The starting design is an antibody Fv modelled against a DNA-binding protein from Paenibacillus, possibly a single domain of it. Structures and binding effects here are all computed estimates that experiments would need to confirm.

Target sequence: MLSRNELPNNLTAKNIHDFTNIKLRTVYDLMNKSPERGGIPDVFKIGKPLYAPRESFLRWWDEQQEVGRLHKTS

Starting design: VH: QVQLQQSGPELVRPGASVKISCKASGYTFTDHIMNWVKQRPGQGLEWIGWIMPRYDVAKYNEKFKGKATLTVDKSSSTAFMQLSSLTSEDSAVYFCATRITADKEYWGQGTTVTVSS VL: DIVMTQAAFSNPVTLGTSASISCRSSKSLESLLFGDLLYWYLQRPGQSPQLLIYRASNRASGVPDRFSGSGSGTDFALRISRVEAEDVGVYYCGQSVELPLTFGTGTKLELK

Predicted complex (target, then binder):
């Protein structure tokens, strides 16, 4: 498992999948979801791939470990 | 070996303030959220809030906003909770707690605060 | 806030028999990423709470296999097979599906 300091400065969906074990499809959904609805913040696009800044992602990930604001549809 | 060592018991008067410490060892302090929990007999456990030490960012249970202030000192790996304007309702045991992994959670030994007139 | 409901006392049990403690939440504890965010803790007399079960059904590190968690959504249970003297204490359920984090009021396990 990569340590937090071994992550690239800007994470692709695959980087996030590999770090978290969250299914790749769900990672893409989280990268496209607004932060207000629990999505990964500060996602940007250069060309086709989506990126999340490492510190934005890690802060979001720490919150998910303590509280699961993302609910299944009811 | 992970350990959370809290400061000793406090006997204080109403209207005063108290600051409780929680010194962490055995893990990377800045990688994990520190929670604070209040326990009174008959009321069980109440979540006060948490602090993210890396970012020095806290979130509070609305019930404790204005009562509790959470801070950290990264250089000493120590989390702090200050309780202000103490009343008898603040008499309780206070715990710090951190989750290192989903299956490993550690709690301090508790700090008893007694507010007496 | 999500209200977590527990009975204050379990039925007293004989050593070596099983006990069951229930917990009900006022709102579903199901999450997208981690299943049911329901946690069980034991607080022995004079001690800090100890995590027993995370995410409804998973034993925490070092917890004996006689502890098991079950349930989903809003209804959960902790089962203790072959109760031992060291199991005496207060059991709390807690949720982490939304802030503020909330706990049940605790269920005291007593021996006959």
């Amino acid at each position: 498992m990569l340590s937090r300091n071994e992550l690239p400065n800007n994470l692709t969906a695959k980087n996030i999948h590999d770090f978290t074990n969250i299914k790749l499809r769900t990672v893409y959904d989280l990268m496209n979801k607004s932060p207000e609805r629990g999505g990964i913040p500060d996602v940007f696009k250069i060309g086709k791939p989506l990126y999340a800044p490492r510190e934005s992602f890690l802060r979001w990930w720490d919150e998910q470990q303590e509280v699961g604001r993302l609910h299944k549809t009811s | 070996q992970v350990q959370l060592q809290q400061s000793g018991p406090e006997l204080v008067r109403p209207g005063a303030s108290v600051k409780i410490s929680c010194k962490a060892s055995g893990y990377t302090f800045t990688d994990h959220i520190m929670n604070w929990v209040k326990q009174r007999p008959g009321q069980g456990l109440e979540w006060i809030g948490w602090i993210m030490p890396r970012y020095d960012v806290a979130k509070y249970n609305e019930k404790f906003k204005g009562k509790a202030t959470l801070t950290v000192d990264k250089s000493s790996s120590t989390a702090f909770m200050q309780l202000s304007s103490l009343t008898s309702e603040d008499s309780a045991v206070y715990f710090c707690a951190t989750r290192i992994t989903a299956d490993k959670e550690y709690w301090g030994q508790g700090t008893t605060v007694t507010v007496s007139s | 806030d999500i209200v977590m409901t527990q009975a204050a006392f379990s039925n007293p049990v004989t050593l070596g028999t099983s006990a069951s403690i229930s917990c009900r939440s006022s709102k579903s504890l199901e999450s997208l990423l981690f299943g049911d965010l329901l946690y069980w803790y034991l607080q022995r007399p004079g001690q800090s709470p100890q995590l027993l079960i995370y995410r409804a059904s998973n034993r925490a590190s070092g917890v004996p296999d006689r502890f098991s968690g079950s349930g989903s959504g809003t209804d959960f249970a902790l089962r203790i097979s072959r109760v031992e003297a060291e199991d005496v204490g207060v059991y709390y359920c807690g949720q982490s599906v939304e802030l503020p984090l909330t706990f049940g009021t605790g269920t005291k396990l007593e021996l006959k």

Numbering runs sequentially along each chain. The heavy chain lies along the target's E55–E66 helix, while the light chain covers the helix end and the loop that follows, V67–H71. Each variant is compared with the baseline, the best design up to that point.

Light-chain S31T + R55A is a predicted loss for binding. In the baseline, light-chain S31 grazes the target loop around L70 and light-chain R55 grazes target Q65. The variant yields no reliable pose, so contacts cannot explain the loss.

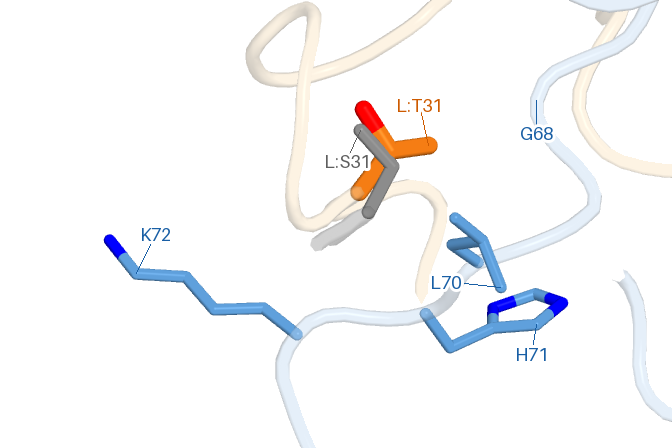
Light-chain S31T near target G68, L70, H71 and K72, with the old side chain gray, the new one orange and the target blue. Each close-up shows one of several predicted models, with close polar atoms joined by dashes; only those that persist from model to model count as bonds in the text.

For light-chain V97I, the predicted change in binding is negligible. Isoleucine keeps valine's contact with target H71 and adds a backbone hydrogen bond to target R69, but the baseline stays.

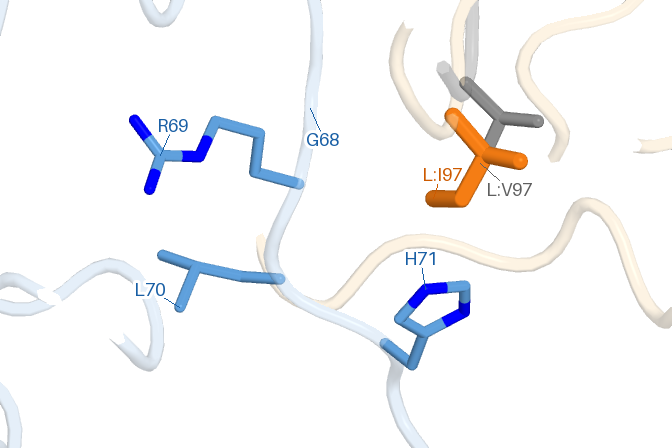
Light-chain V97I beside target G68, R69, L70 and H71.

Heavy-chain Y55W is classed as affinity-enhancing in the prediction. Tyrosine hydrogen-bonds to target E55 and rests against target R59. Tryptophan does both and also reaches target L58 and D62, while heavy-chain R54 gains a salt bridge to target E55. The larger ring probably helps by covering more helix while still offering a hydrogen-bond donor. This becomes the baseline.

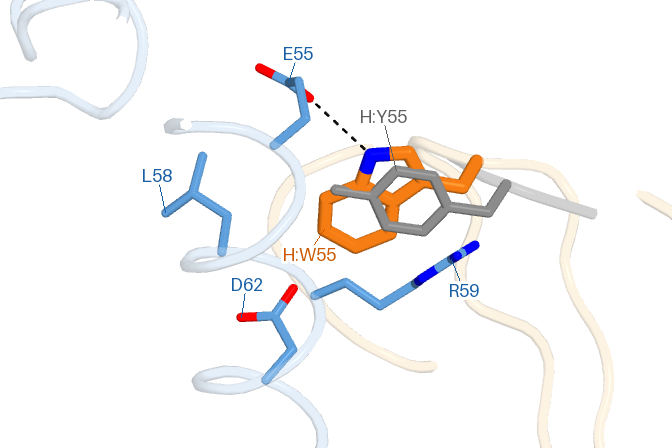
Heavy-chain Y55W with target E55, L58, R59 and D62.

Heavy-chain D31N + N35R with light-chain S96R is a predicted gain for binding. Heavy-chain N31 trades a salt bridge with target R4 for a backbone hydrogen bond, and heavy-chain R35 turns a hydrogen bond with target E66 into a salt bridge. Light-chain R96 keeps its backbone bond to target G68 and also leans on that glutamate. Positive charge around target E66 plausibly helps, though no change is isolated. All three are carried forward.

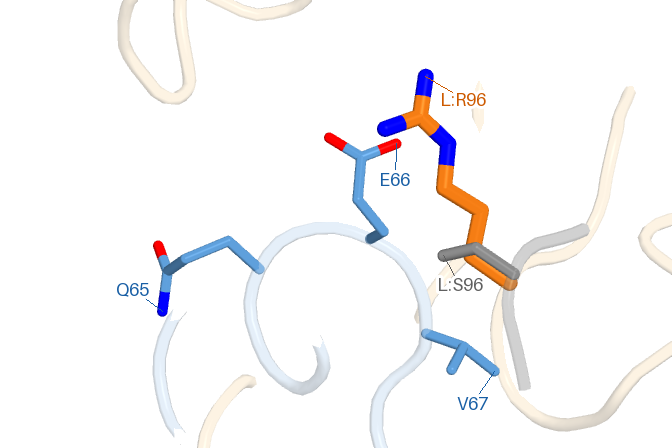
Light-chain S96R near target Q65, E66 and V67.

The computed effect of light-chain S28T on binding is essentially nil. Neither serine nor threonine makes lasting contact with the target, and the baseline is unchanged.

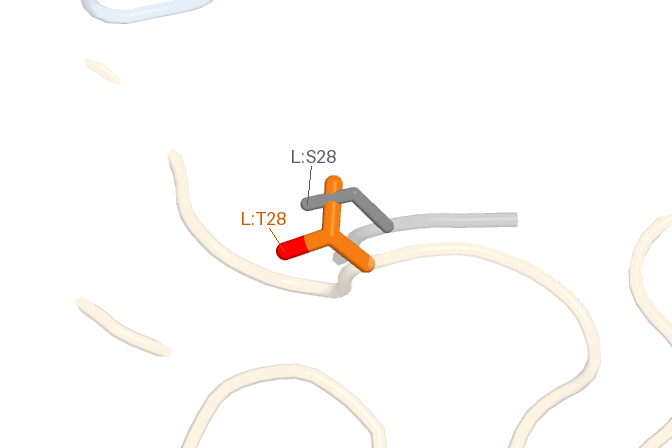
Light-chain S28T, with no target residue close enough to draw.

Light-chain E30F + L33Y + R96F is predicted to be strongly affinity-reducing. Light-chain F30 only brushes target K72, where glutamate had no steady partner. Light-chain Y33 extends leucine's contact with target I22 to target T26, L30 and L70. Light-chain F96 keeps arginine's contacts but removes the positive charge beside target E66, and heavy-chain R54 loses its salt bridge. Added bulk or lost charge could be responsible.

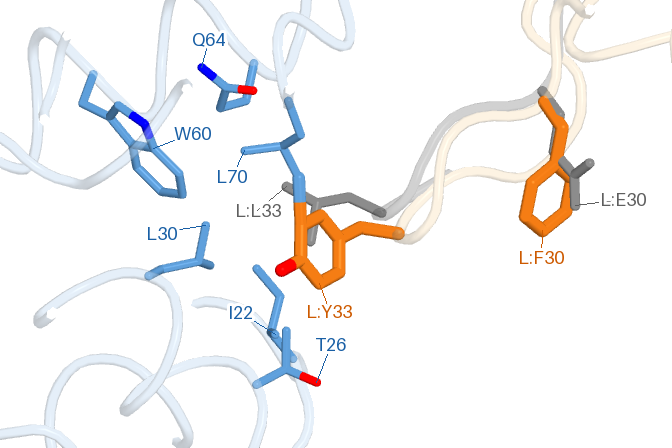
Light-chain L33Y and E30F, with target I22, T26, L30 and L70 among the residues drawn.

Heavy-chain R35G + M52L with light-chain L32Q is a large predicted loss for binding. Glycine gives up the salt bridge to target E66, the likeliest cause, though it is not tested alone. Heavy-chain L52 meets target R59 and E63 as methionine did, and light-chain Q32 replaces glancing contacts with a hydrogen bond to target K33.

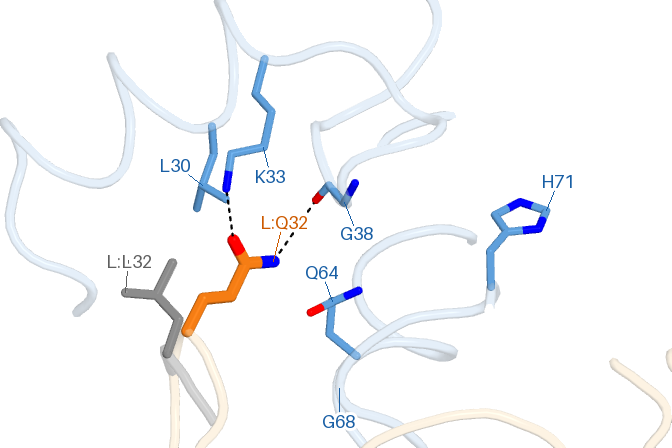
Light-chain L32Q near target L30, K33 and H71.

For light-chain L32E + R96H, predicted binding increases. Glutamate forms a salt bridge with target K33, where leucine only skimmed the surface. Histidine keeps the backbone bond to target G68 and, where arginine leaned on target E66, hydrogen-bonds to that residue's backbone. Heavy-chain W50 and K59 also settle against target L70, although the latter loses its salt bridge to target E63. Both changes enter the baseline.

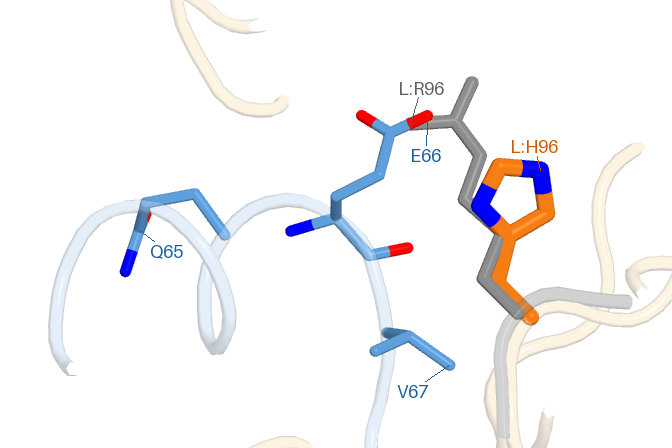
Light-chain R96H beside target Q65, E66 and V67.

Light-chain V97M is classed as affinity-neutral in the model. Methionine keeps the backbone hydrogen bonds to target G68 and R69 and adds side-chain contact with both. As with isoleucine, extra bulk earns nothing, suggesting that the backbone does the work here. Valine stays.

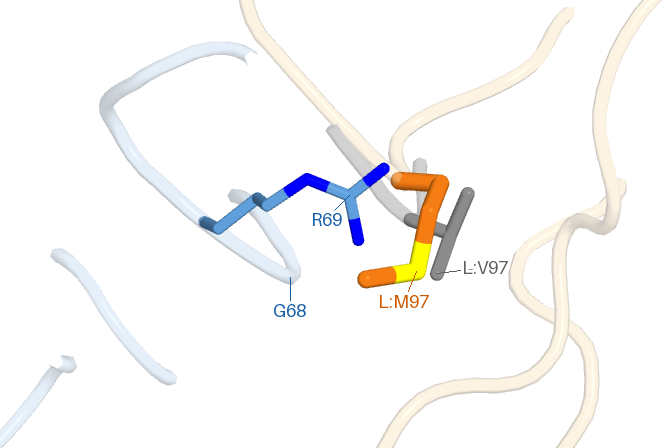
Light-chain V97M against target G68 and R69.

Light-chain L33W is a predicted loss for binding. Tryptophan leaves leucine's partner, target I22, for target T26 and L30, and neighbouring light-chain F34 loses contact with target W61. The ring seems too large to sit as leucine does.

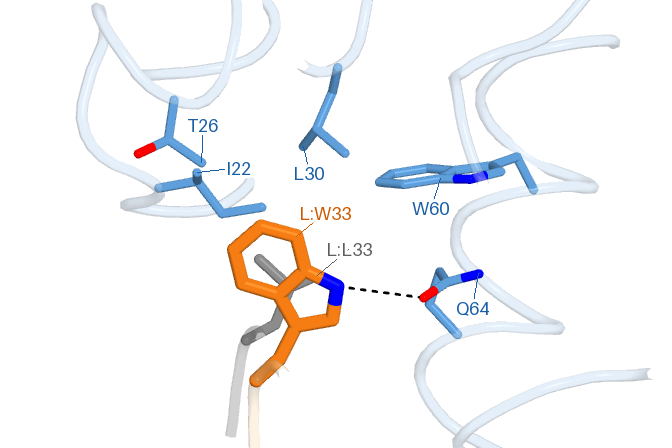
Light-chain L33W with target I22, T26, L30, W60 and Q64.

For heavy-chain K59S with light-chain E30D + V97K, predicted binding drops sharply. Serine no longer reaches target L70, and aspartate loses glutamate's faint contact with target R69. Light-chain K97 lacks valine's backbone bonds to target G68 and R69. A lysine may be unwelcome beside this basic loop, but the changes cannot be separated.

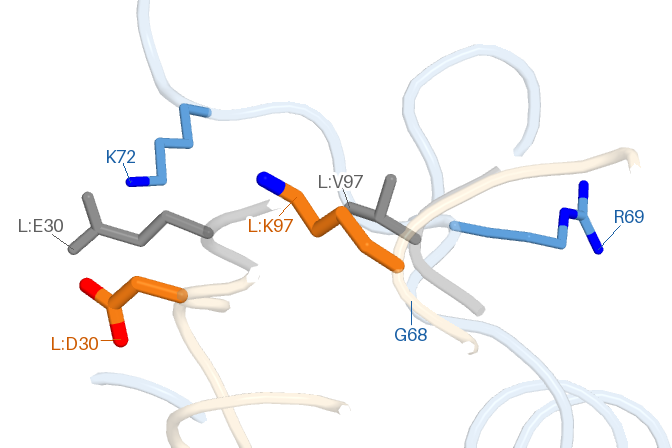
Light-chain V97K and E30D near target G68, R69 and K72.

Light-chain L37I is predicted to be affinity-reducing. Leucine brushes target V67 and G68, and isoleucine only the latter. Further off, light-chain D1, K27 and E98 lose contacts with target K72, T73 and R69, respectively. The differently branched side chain may shift how the light chain meets this loop.

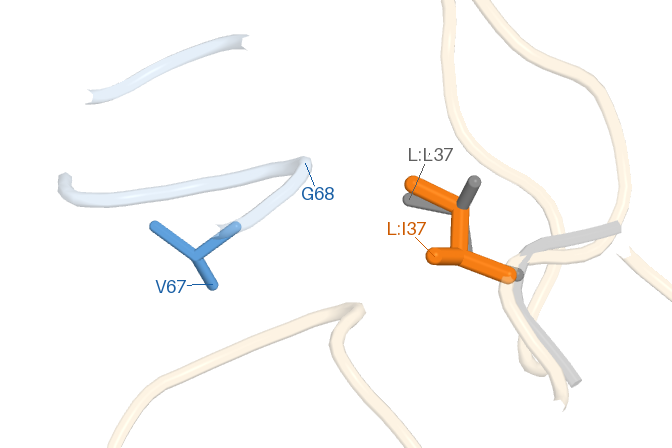
Light-chain L37I near target V67 and G68.

Light-chain E32S makes no real difference to predicted binding, even though serine loses the salt bridge to target K33 and finds no other partner. That bridge therefore appears dispensable, and the earlier gain may owe more to light-chain H96 or to removing the leucine. The baseline keeps glutamate.

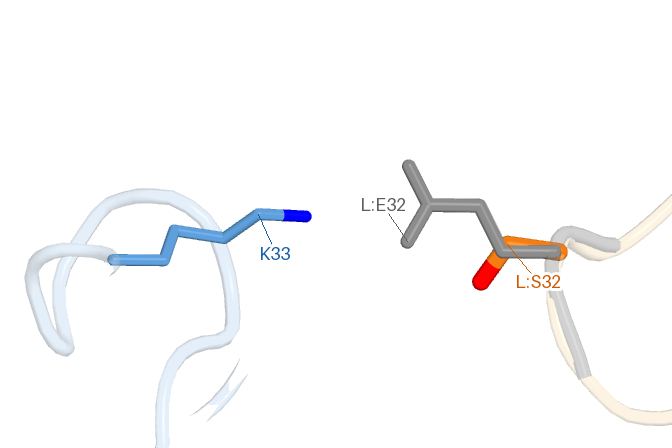
Light-chain E32S beside target K33.

The computed effect of heavy-chain R99N on binding is a large decrease. Arginine hydrogen-bonds to the backbone of target Q65, while the shorter asparagine merely grazes target E66. Heavy-chain W50 and K59 also let go of target L70, and heavy-chain W55 of target D62. Arginine's reach and charge probably anchor the helix end and steady the wider interface.

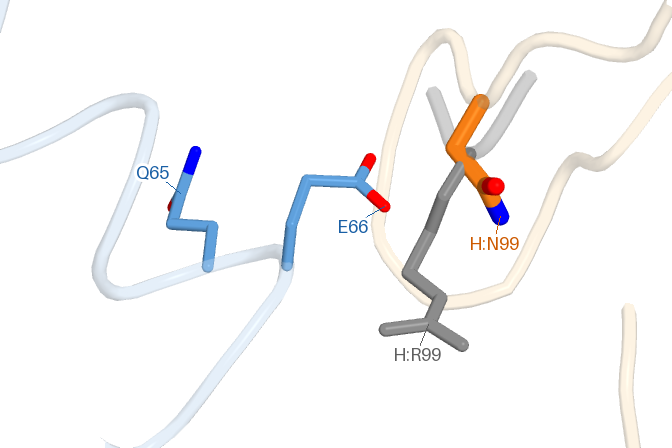
Heavy-chain R99N near target Q65 and E66.

Heavy-chain R54G with light-chain L37V is classed as strongly affinity-reducing in the prediction. Glycine relieves the like-charge approach to target R4 and R54 but forfeits the salt bridge to target E55, and heavy-chain W55 loses its hydrogen bond to that glutamate. Valine loses leucine's light touch on target V67 and G68. Either change could contribute.

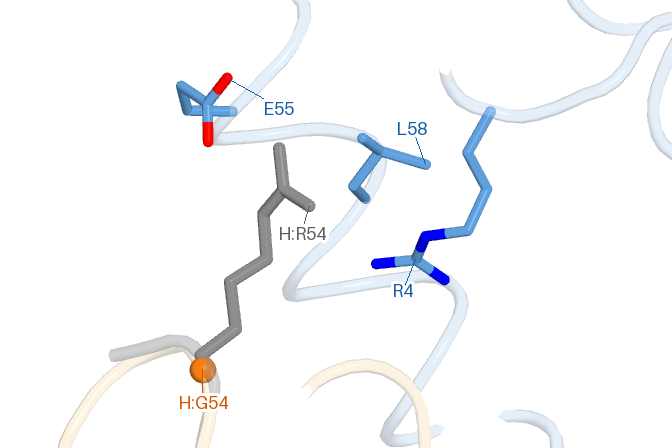
Heavy-chain R54G with target R4, E55 and L58.

Light-chain E32F + L37H is a large predicted loss for binding. Phenylalanine exchanges the salt bridge to target K33 for contact with target T26 and L30, and histidine presses on target G68 more firmly than leucine did. Light-chain E98 and L99 lose hold of target T73 and L70, respectively. Since serine dispenses with the bridge harmlessly, the new rings are the likelier problem.

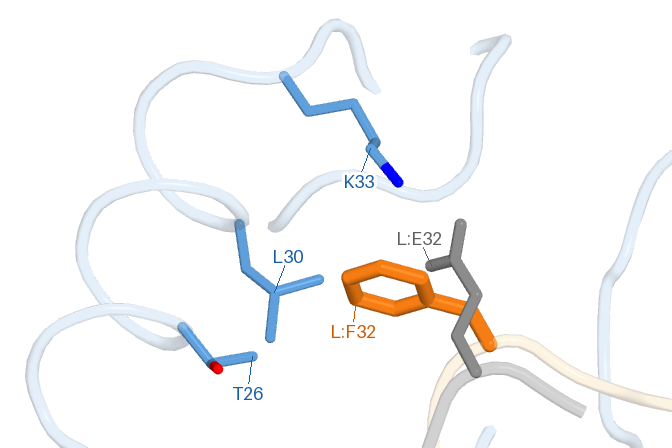
Light-chain E32F near target T26, L30 and K33.

For heavy-chain V57L with light-chain K27R, predicted binding is about the same. Leucine loosens valine's contact with target R59, and arginine drops lysine's hydrogen bonds to target T73. These contacts appear to count for little, and the baseline stands.

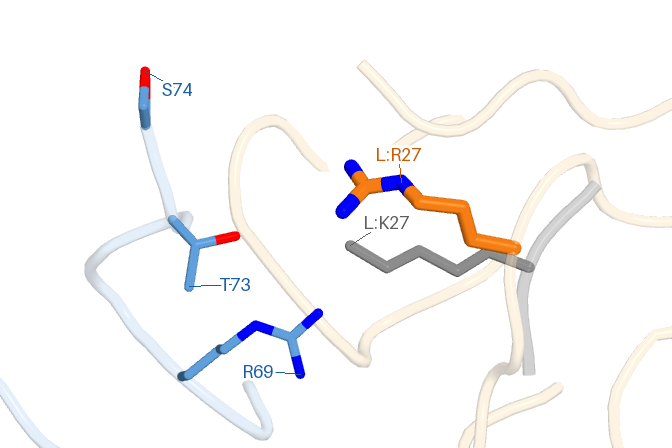
Light-chain K27R with target R69, T73 and S74.

Heavy-chain R54K with light-chain L33E + V97Y is predicted to be strongly affinity-reducing. Lysine keeps the salt bridge to target E55, but heavy-chain W55 loses its hydrogen bond there. Glutamate puts a charge against leucine's nonpolar partner, target I22, and also touches target K23 and T26. Tyrosine loses valine's backbone bonds to target G68 and R69. Any of these may account for the drop.

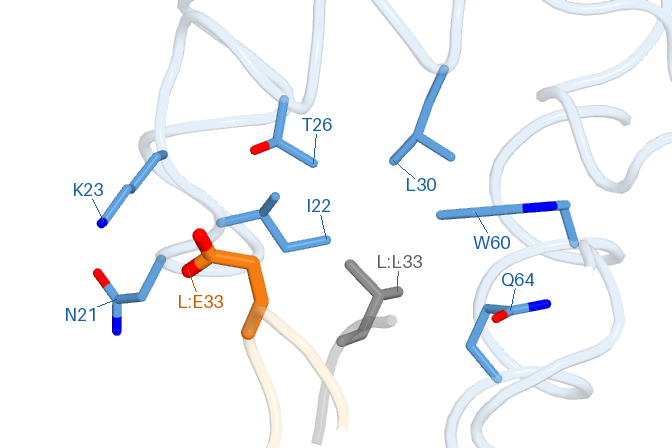
Light-chain L33E, with target I22, K23 and T26 among the residues drawn.

The best design overall carries heavy-chain D31N + N35R + Y55W and light-chain L32E + S96H. It has a confidently modelled interface and is predicted to bind far better than the start.

Final design: VH: QVQLQQSGPELVRPGASVKISCKASGYTFTNHIMRWVKQRPGQGLEWIGWIMPRWDVAKYNEKFKGKATLTVDKSSSTAFMQLSSLTSEDSAVYFCATRITADKEYWGQGTTVTVSS VL: DIVMTQAAFSNPVTLGTSASISCRSSKSLESELFGDLLYWYLQRPGQSPQLLIYRASNRASGVPDRFSGSGSGTDFALRISRVEAEDVGVYYCGQHVELPLTFGTGTKLELK

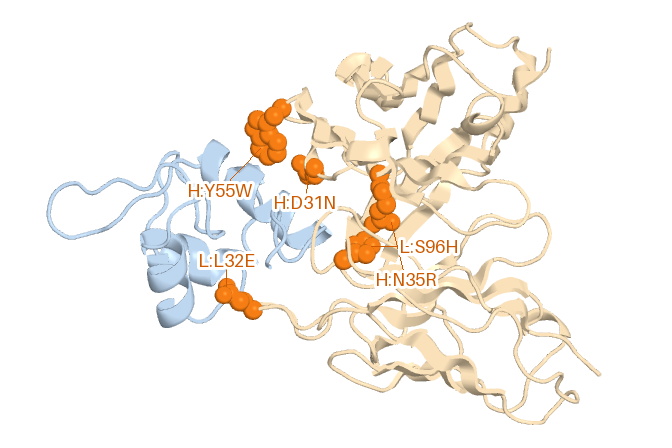
The whole final complex, with the target pale blue, the binder pale orange and side chains that differ from the start as orange spheres.

The predictions favor a binder that grips the target's E55–E66 helix and follows the backbone of the next loop. The clearest evidence is for a large aromatic hydrogen-bond donor at heavy-chain 55, spanning target E55 to D62, and for arginine at heavy-chain 99, reaching target Q65. Combined changes also support arginines at heavy-chain 35 and 54, facing target E66 and E55, and histidine at light-chain 96, bonding to the backbone at the helix end. Heavy-chain W50 and light-chain L99 and L101, none of them varied, supply nonpolar contact around target V67.

Elsewhere, the predictions favor leucine at light-chain 33 and 37, and a nonaromatic, hydrophobic residue at light-chain 97 that preserves the backbone bonds to target G68 and R69. Light-chain 32 accepts glutamate or serine. They argue against shortening the heavy-chain arginines and against aromatic rings at light-chain 32 or 33, where added contact with target T26 and L30 consistently accompanies weaker predicted binding.